The starting design was a 113-residue nanobody directed at bacterial translation initiation factor IF-3. All structures and outcomes here were computed, and none was measured in an experiment.

Target sequence: MDYGKYKYESQKKANQAKKKQKTIDIKEIKLRPNIDVHDYQVKMRSVQKFLNEGDKVKITLRFRGREMAHQDRGADLLQKVKEEIDPIAKVELNPKFEGRQMIMVLAPR

Starting nanobody: QVQLVESGGGLVQPGRSLRLSCAASGYIDEDDAMAWYRQAPGKQRELVASILSNGRTNYADSVKGRFTISRDNGKNTVYLQMNSLKPEDTAVYYCNVGLKQYWGQGTQVTVSS

The two are predicted to dock like this:
């Protein structure tokens, strides 16, 4: 009697079915350290759109050339995003550098 | 330009219920989140509840199980059902659309014996 194998395969099949119920994408939203107010609002509406669709959102803040001296402005901007999105999203990956960019990942609450 | 008008506030006894409504005039993006905030005298405005167009909700711990947020996308209206009201729920309640983009003028809720 191979009940252990049967139970293992049944559990594996159930877990796979749960994962297939919804496909979660990660959408990327790109910011610049000195983004203006209008473009910022457009980007934040896109963040809301993707969260409404159940997707995660990767916020990428790219520094070009001498903008690398503006790392504090980039950190401040990502903190602003965190505070504004808090009602509808949680931070899954805190801001960190990846090459010449800062990244943060948001997930639906 | 969007205007938000709250209604349904008032004076009630502890343990009773109120239902707040907020109707938006003008264009509301279908993806805009809706929320209720409140501000008690001498305190900072705090999130009470939020709701996405897909129906996903979030609540402050202090109101979980007692308050229910809902929305009617066809009417651009958000509601807050407030059950089992307590004196500490006394505040001005503000409607919010678009992550702090649009605010109503507020409606007073007073819970007192």
């Amino acid at each position: 009697m191979d009940y252990g194998k049967y139970k293992y395969e049944s559990q594996k099949k159930a877990n796979q079915a749960k994962k297939k119920q919804k496909t979660i994408d990660i959408k990327e939203i790109k910011l610049r350290p000195n983004i203006d107010v209008h473009d910022y609002q457009v980007k934040m509406r896109s963040v809301q759109k993707f969260l409404n669709e159940g997707d995660k959102v990767k916020i990428t803040l790219r520094f070009r050339g001498r903008e690398m001296a503006h790392q504090d402005r980039g950190a401040d901007l990502l903190q602003k995003v965190k505070e504004e999105i808090d009602p509808i999203a949680k931070v899954e990956l805190n801001p960190k550098f990846e090459g010449r960019q800062m990244i943060m990942v948001l997930a639906p609450r | 330009q969007v205007q938000l008008v709250e209604s349904g506030g008032g004076l009630v006894q502890p343990g009773r219920s109120l239902r707040l409504s907020c109707a938006a005039s003008g264009y509301i993006d279908e993806d805009d989140a809706m929320a209720w905030y409140r501000q008690a005298p001498g305190k900072q405005r705090e999130l009470v509840a939020s709701i996405l167009s897909n129906g996903r909700t979030n609540y402050a711990d202090s109101v979980k199980g007692r308050f229910t947020i809902s929305r009617d996308n066809g009417k651009n209206t958000v509601y807050l059902q407030m059950n089992s009201l307590k004196p500490e729920d006394t505040a001005v309640y503000y409607c919010n659309v678009g992550l702090k983009q649009y605010w109503g003028q507020g409606t007073q809720v007073t819970v007192s014996s």

Numbering runs sequentially along each chain, without an antibody scheme. The nanobody's CDR1 lay along the target helix bearing R45, Q48, K49 and N52. CDR2 reached from target N52 across the P87–I88 loop to R109, while CDR3 met target R45, Q48, I85 and I88.

## Round 1: A33S+L52P

In CDR1, A33 hydrogen-bonded through its backbone to target Q48 and rested on I88. In CDR2, L52 lay against target N52 and I88. With A33S+L52P adopted, the binder was predicted to bind much more loosely. No reliable pose emerged. Proline may have distorted CDR2, or serine may have been too polar beside isoleucine.

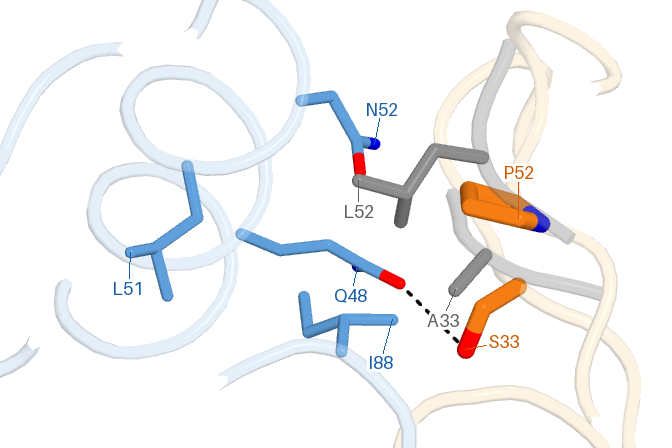
A33S+L52P near target Q48, N52 and I88, with old side chains gray, new ones orange and target residues blue. Only one of the repeated predictions is pictured each time, with dashes for its possible hydrogen bonds; the text goes by what most predictions agree on, which may be fewer bonds.

## Round 2: L52T+R56K

L52 again covered target N52 and I88, while R56 in CDR2 touched target P108 and R109, bonding to the latter's backbone. Against the running best, L52T+R56K likely lost on predicted binding. Threonine kept I88 but lost N52, and lysine kept R109 but lost P108. Several CDR1 contacts also vanished, so the shorter side chains probably supported the interface less well.

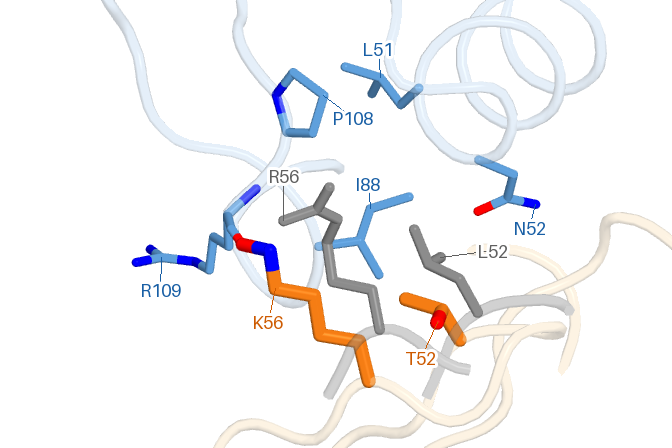
L52T+R56K beside target N52, I88, P108 and R109.

## Round 3: D32E+Q101R

D32 in CDR1 formed a salt bridge with target R45, and Q101 in CDR3 hydrogen-bonded to the same arginine. D32E+Q101R was a predicted gain for binding and became the running best. E32 lay against target R45 and bonded to Q48, while R101 touched and bonded to target Q41. Longer reach may have outweighed both the lost salt bridge and R101's positive charge near R45, though neither mutation was tested alone.

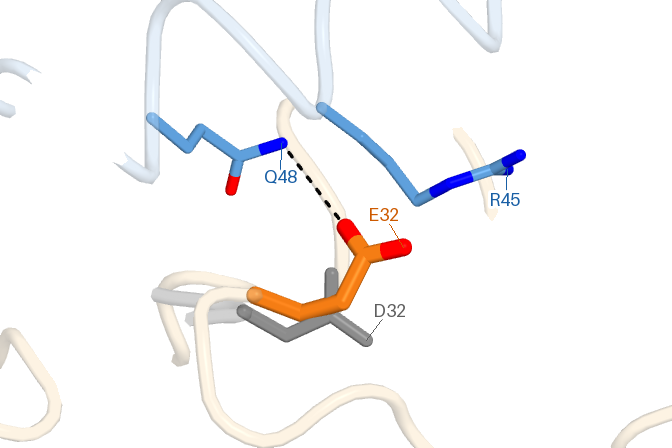
D32E with target R45 and Q48.

## Round 4: E30D+R101F

E30 in CDR1 only grazed target N52, whereas R101 held target Q41. Per the model, E30D+R101F probably impaired recognition severely. The complex could not be placed with confidence. Phenylalanine could not replace arginine's hydrogen bond, which may have mattered, but E30D could also have contributed.

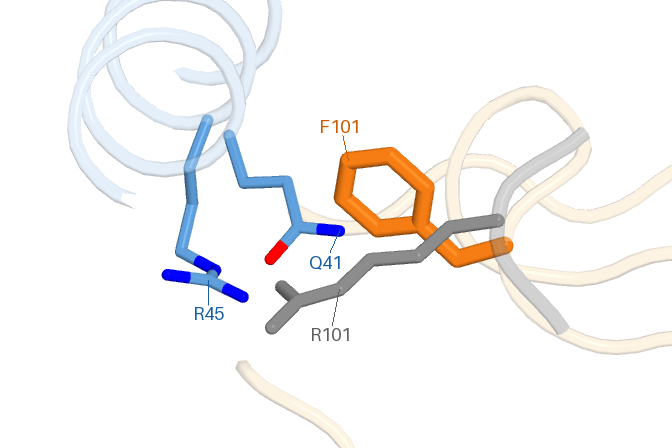
R101F near target Q41 and R45.

## Round 5: L52M+L99F

L52 sat on target N52 and I88, and L99 in CDR3 nestled among target Q48, E84, I85 and I88. Once L52M+L99F was introduced, the modelled interaction weakened sharply. No dependable arrangement was found. Both mutations preserved hydrophobicity, suggesting a problem of shape at one site or both.

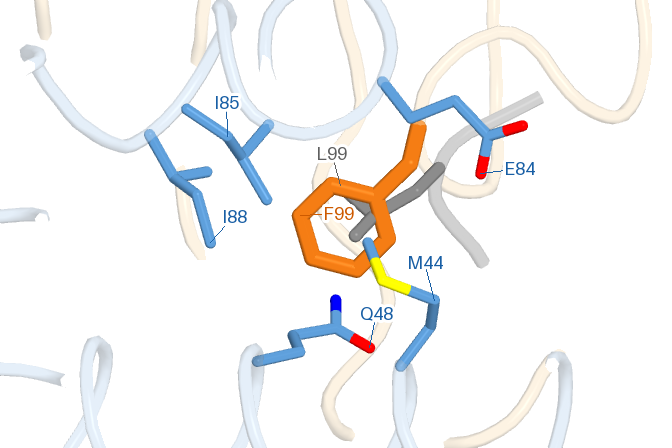
L99F among target M44, Q48, E84, I85 and I88.

## Round 6: R56L+L99R

R56 bonded to the backbone of target R109, and L99 filled its niche by target I85 and I88. The R56L+L99R variant was expected to hold the target far more loosely. Its pose was unresolved. Burying arginine's charge against isoleucines would be costly, and leucine at 56 offered no side-chain hydrogen bond.

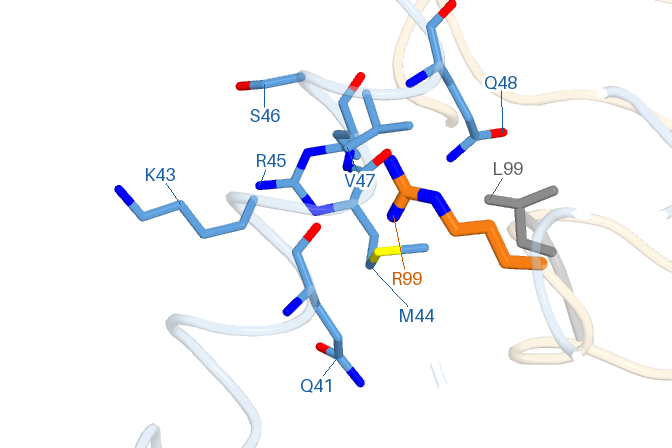
L99R overlaid on the earlier design's pose, near target Q41, M44, R45 and Q48.

## Round 7: L99F

This time L99, with its contacts to target Q48, E84, I85 and I88, changed alone. Against the running best, L99F likely lost heavily on predicted binding. Again there was no trustworthy pose, so this mutation could by itself account for round 5. The niche apparently suited a branched leucine better than a broad, rigid ring.

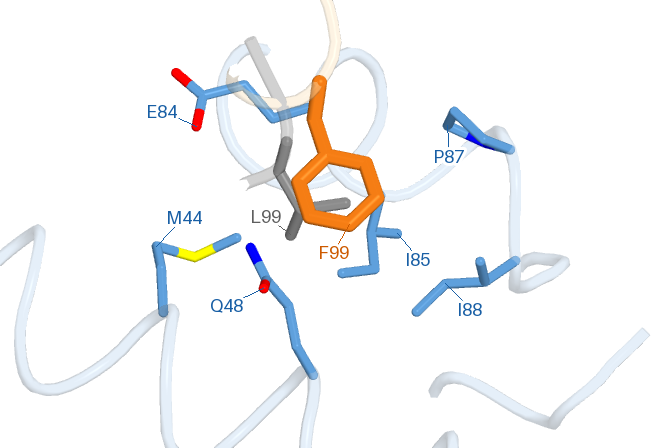
L99F with target Q48, E84, I85 and I88.

## Round 8: L52S+L99Y

L52 and L99 both touched target I88, from CDR2 and CDR3 respectively. L52S+L99Y was a large computed loss for binding. The model settled on no convincing complex. Serine probably left I88 less covered, while tyrosine put another ring where phenylalanine had fared badly.

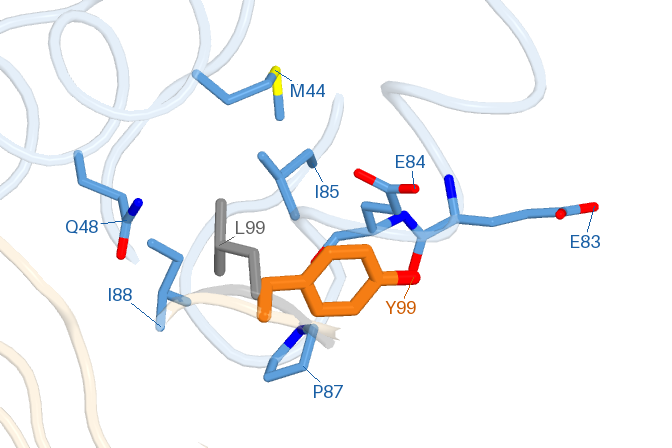
L99Y overlaid on the earlier design's pose, near target Q48, E84, I85 and I88.

## Round 9: A33T+R56Q

A33 met target Q48 and I88, and R56 bonded to the backbone of target R109. Per the model, A33T+R56Q probably impaired recognition. Yet those contacts survived, and T33 added a hydrogen bond to target Q48. The contacts did not explain the decline.

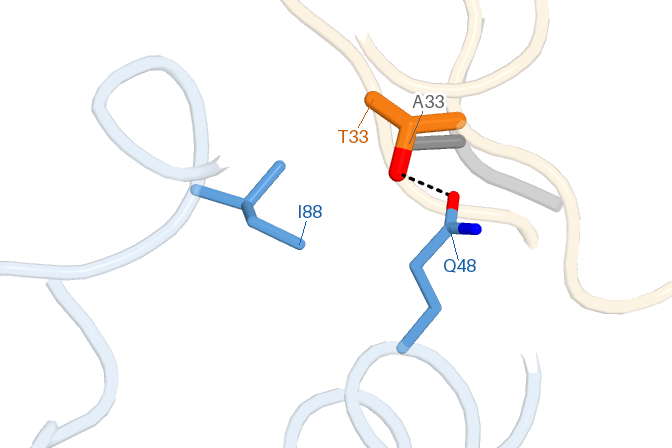
A33T beside target Q48 and I88.

## Round 10: D31E+L52Y

D31 in CDR1 leaned on target K49 and bonded to N52 through both backbone and side chain. L52 touched target N52 and I88. Once D31E+L52Y was introduced, the predicted interaction weakened greatly. No credible pose remained, perhaps because two enlarged side chains crowded target N52.

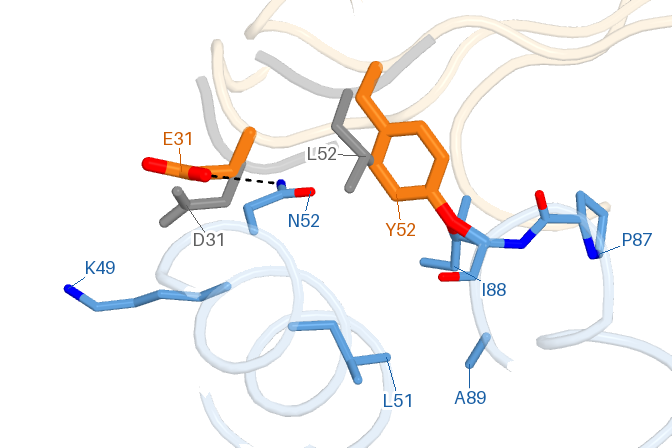
D31E+L52Y around target K49, L51, N52 and I88.

## Round 11: E32I+L52E

E32 contacted target R45 and bonded to Q48, while L52 covered target N52 and I88. With E32I+L52E adopted, modelled binding became much looser. The binder's placement was uncertain. The pair put a hydrophobic group by polar partners and a charge by I88, and either mismatch could have hurt.

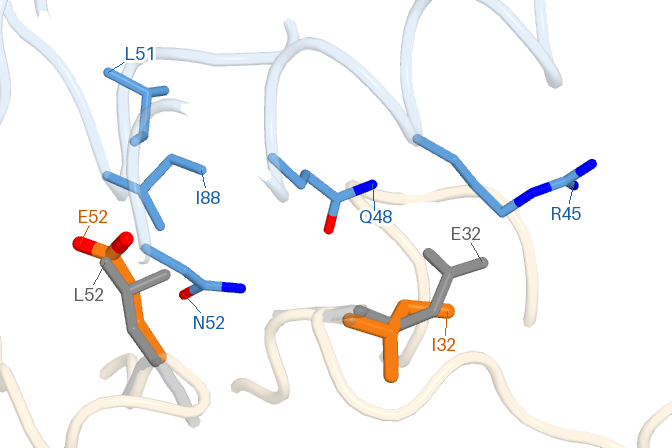
E32I+L52E overlaid on the earlier design's pose, with target R45, Q48, N52 and I88.

## Round 12: S53H+K100N

S53 in CDR2 hydrogen-bonded to target N52, and K100 in CDR3 brushed target E83 and E84. Against the running best, S53H+K100N likely lost by a wide margin on predicted binding. No firm pose resulted. Histidine may have fitted poorly, or removing lysine may have cost an attraction to the glutamates.

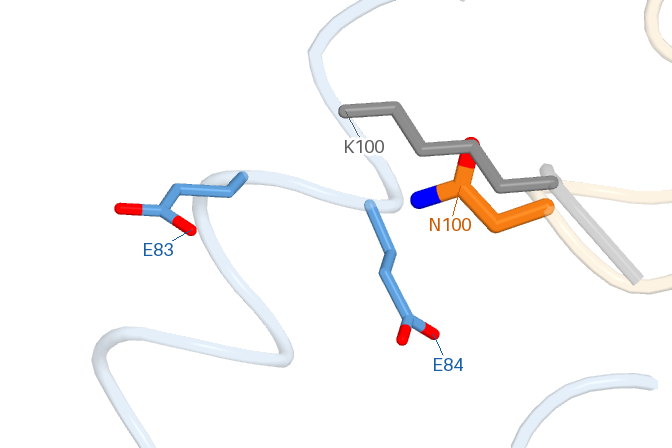
K100N near target E83 and E84.

## Round 13: D29S

D29 in CDR1 by now made only glancing contact with target R45. D29S was a computed gain for binding and was carried forward. Serine likewise only skimmed R45, and the binder's D31 lost its side-chain bond to target N52. The contacts left the gain unexplained, although less charge repulsion within this acidic loop was one possibility.

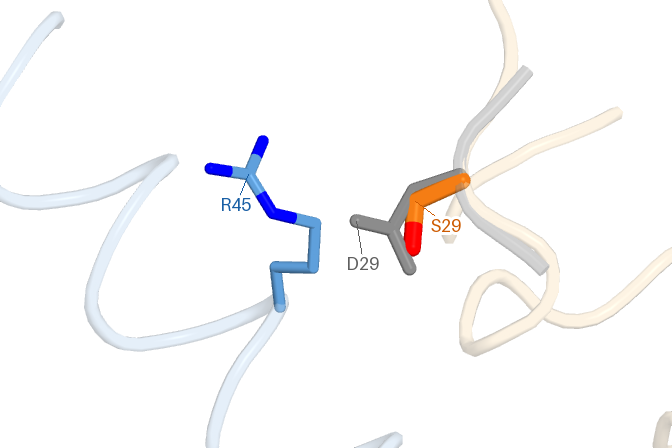
D29S beside target R45.

## Round 14: K100W

K100 lay at the edge of the interface, just reaching target E83 and E84. Per the model, K100W probably impaired recognition badly. It yielded no reliable complex. Together with round 12, this suggested that positive charge near the acidic pair mattered despite little direct contact, though tryptophan's bulk could also have interfered.

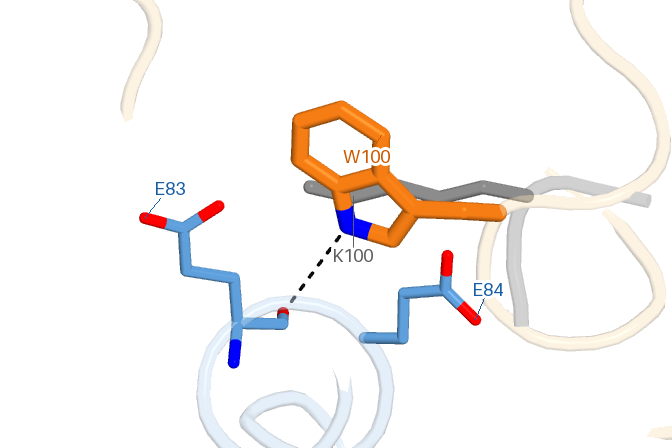
K100W with target E83 and E84.

## Round 15: L52E+G98D

L52 rested on target N52 and I88, and G98 in CDR3 was scarcely in contact with target Q48. Once L52E+G98D was introduced, the computed interaction weakened drastically. The pose could not be established. Glutamate again placed charge by I88, and replacing glycine may have crowded or strained CDR3.

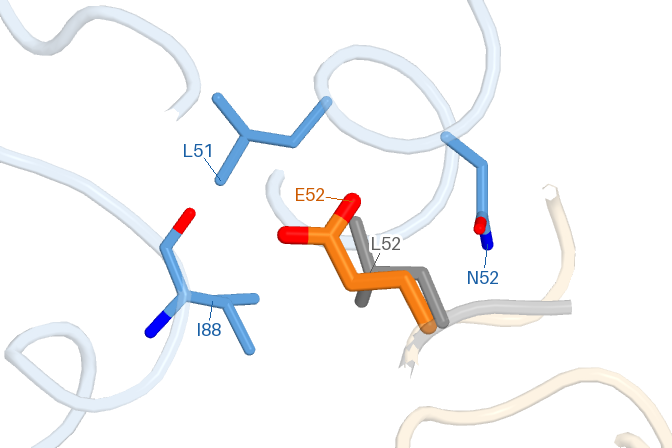
L52E overlaid on the earlier design's pose, near target L51, N52 and I88.

## Round 16: L52M+S53Q

L52 touched target N52 and I88, while S53 bonded to target N52 through backbone and side chain. With L52M+S53Q adopted, the binder was predicted to bind more tightly, and it became the running best. M52 kept leucine's partners and also reached target L51, while Q53 retained only the backbone bond. Flexible methionine plausibly filled the hydrophobic patch better, but the credit belonged to the pair.

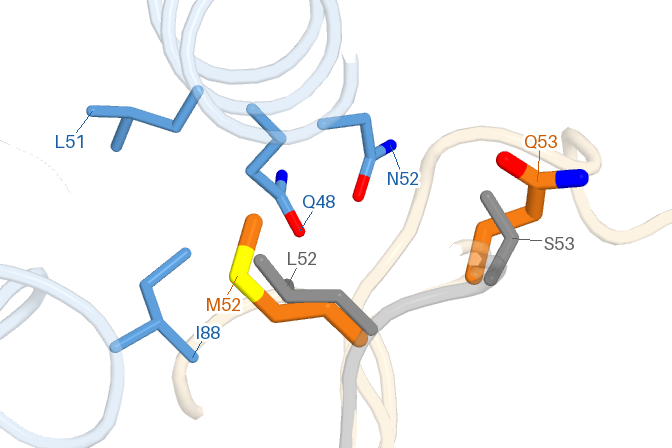
L52M+S53Q beside target Q48, L51, N52 and I88.

## Round 17: D31E+S50W

D31 touched target K49 and kept its backbone bond to N52. S50 in CDR2 sat against target P87, bonding to its backbone. Against the running best, D31E+S50W likely lost badly on predicted binding. No convincing pose was obtained. Tryptophan probably overfilled serine's close-fitting site, though D31E had also appeared in round 10's large decline.

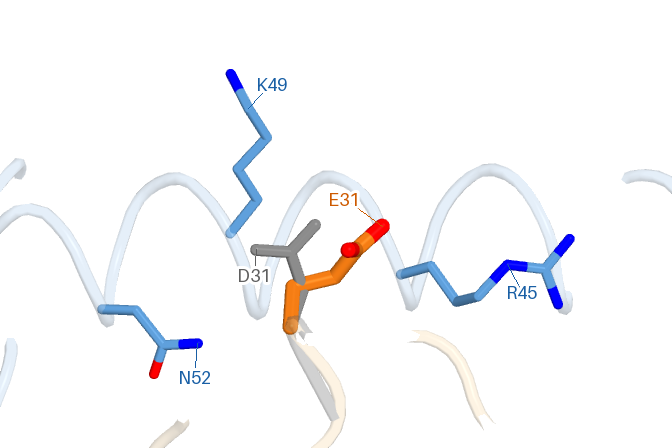
D31E near target R45, K49 and N52.

## Round 18: M52Y+N58W

M52 spanned target L51, N52 and I88. N58 in CDR2 bonded to the backbone of target P87 and touched R109. M52Y+N58W was a large predicted loss for binding. Y52 gained a bond to the backbone of target I88 but lost L51, and W58 lost the P87 bond. The binder's framework Y37 gained contacts while D31, A33 and Q53 each lost one, suggesting that the rings shifted the binder into a poorer fit.

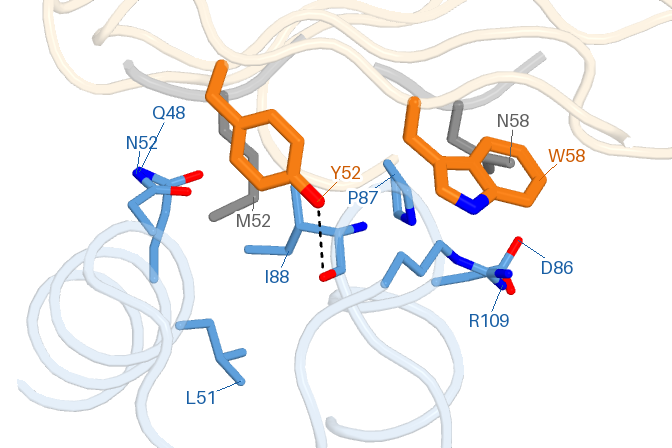
M52Y+N58W among target L51, N52, P87, I88 and R109.

## Round 19: M52W+R101Y

M52 covered target L51, N52 and I88, and R101 rested on target Q41. Per the model, M52W+R101Y probably impaired recognition severely. The binding geometry was left undetermined. Rings at either position had already accompanied large declines, so either could have been responsible.

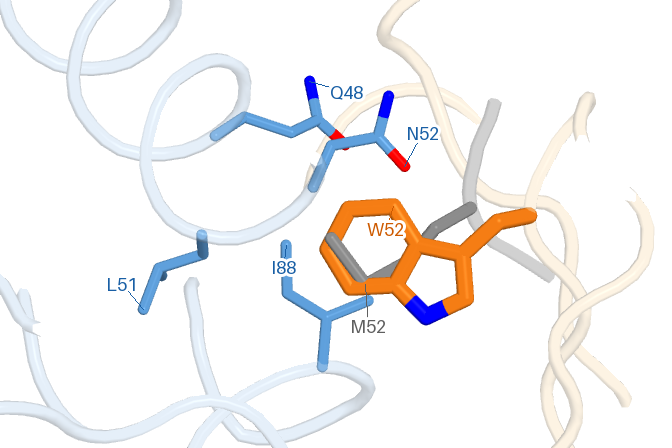
M52W near target Q48, L51, N52 and I88.

## The overall best design

The best design came from round 16 and carried D29S+D32E+L52M+S53Q+Q101R. It was predicted to bind far better than the start, with a confidently modelled interface.

Final nanobody: QVQLVESGGGLVQPGRSLRLSCAASGYISEDEAMAWYRQAPGKQRELVASIMQNGRTNYADSVKGRFTISRDNGKNTVYLQMNSLKPEDTAVYYCNVGLKRYWGQGTQVTVSS

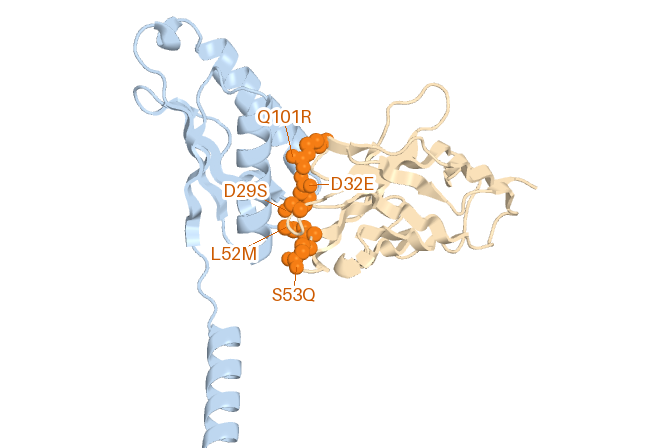
The whole final complex, with the target pale blue, the binder pale orange and side chains differing from the start as orange spheres.

The predictions favored a close, nonpolar fit around target I88, supplied by the binder's small A33, flexible M52 and branched L99. Phenylalanine at 99 was harmful by itself, and every variant with a ring, charge or small polar residue at 52 fared worse, although always alongside another mutation.

Around that core, the favored design kept hydrogen bonds from the binder's S50 and N58 to the backbone of target P87, from the backbone of A33 to target Q48, and from D31, Q53 and N54 to target N52. At the rim, the predictions preferred serine to aspartate at binder position 29, kept K100 near target E83 and E84, and favored R101 by target Q41 when introduced with E32. Above all, they argued against bulky aromatics in this interface and against charge beside its hydrophobic core.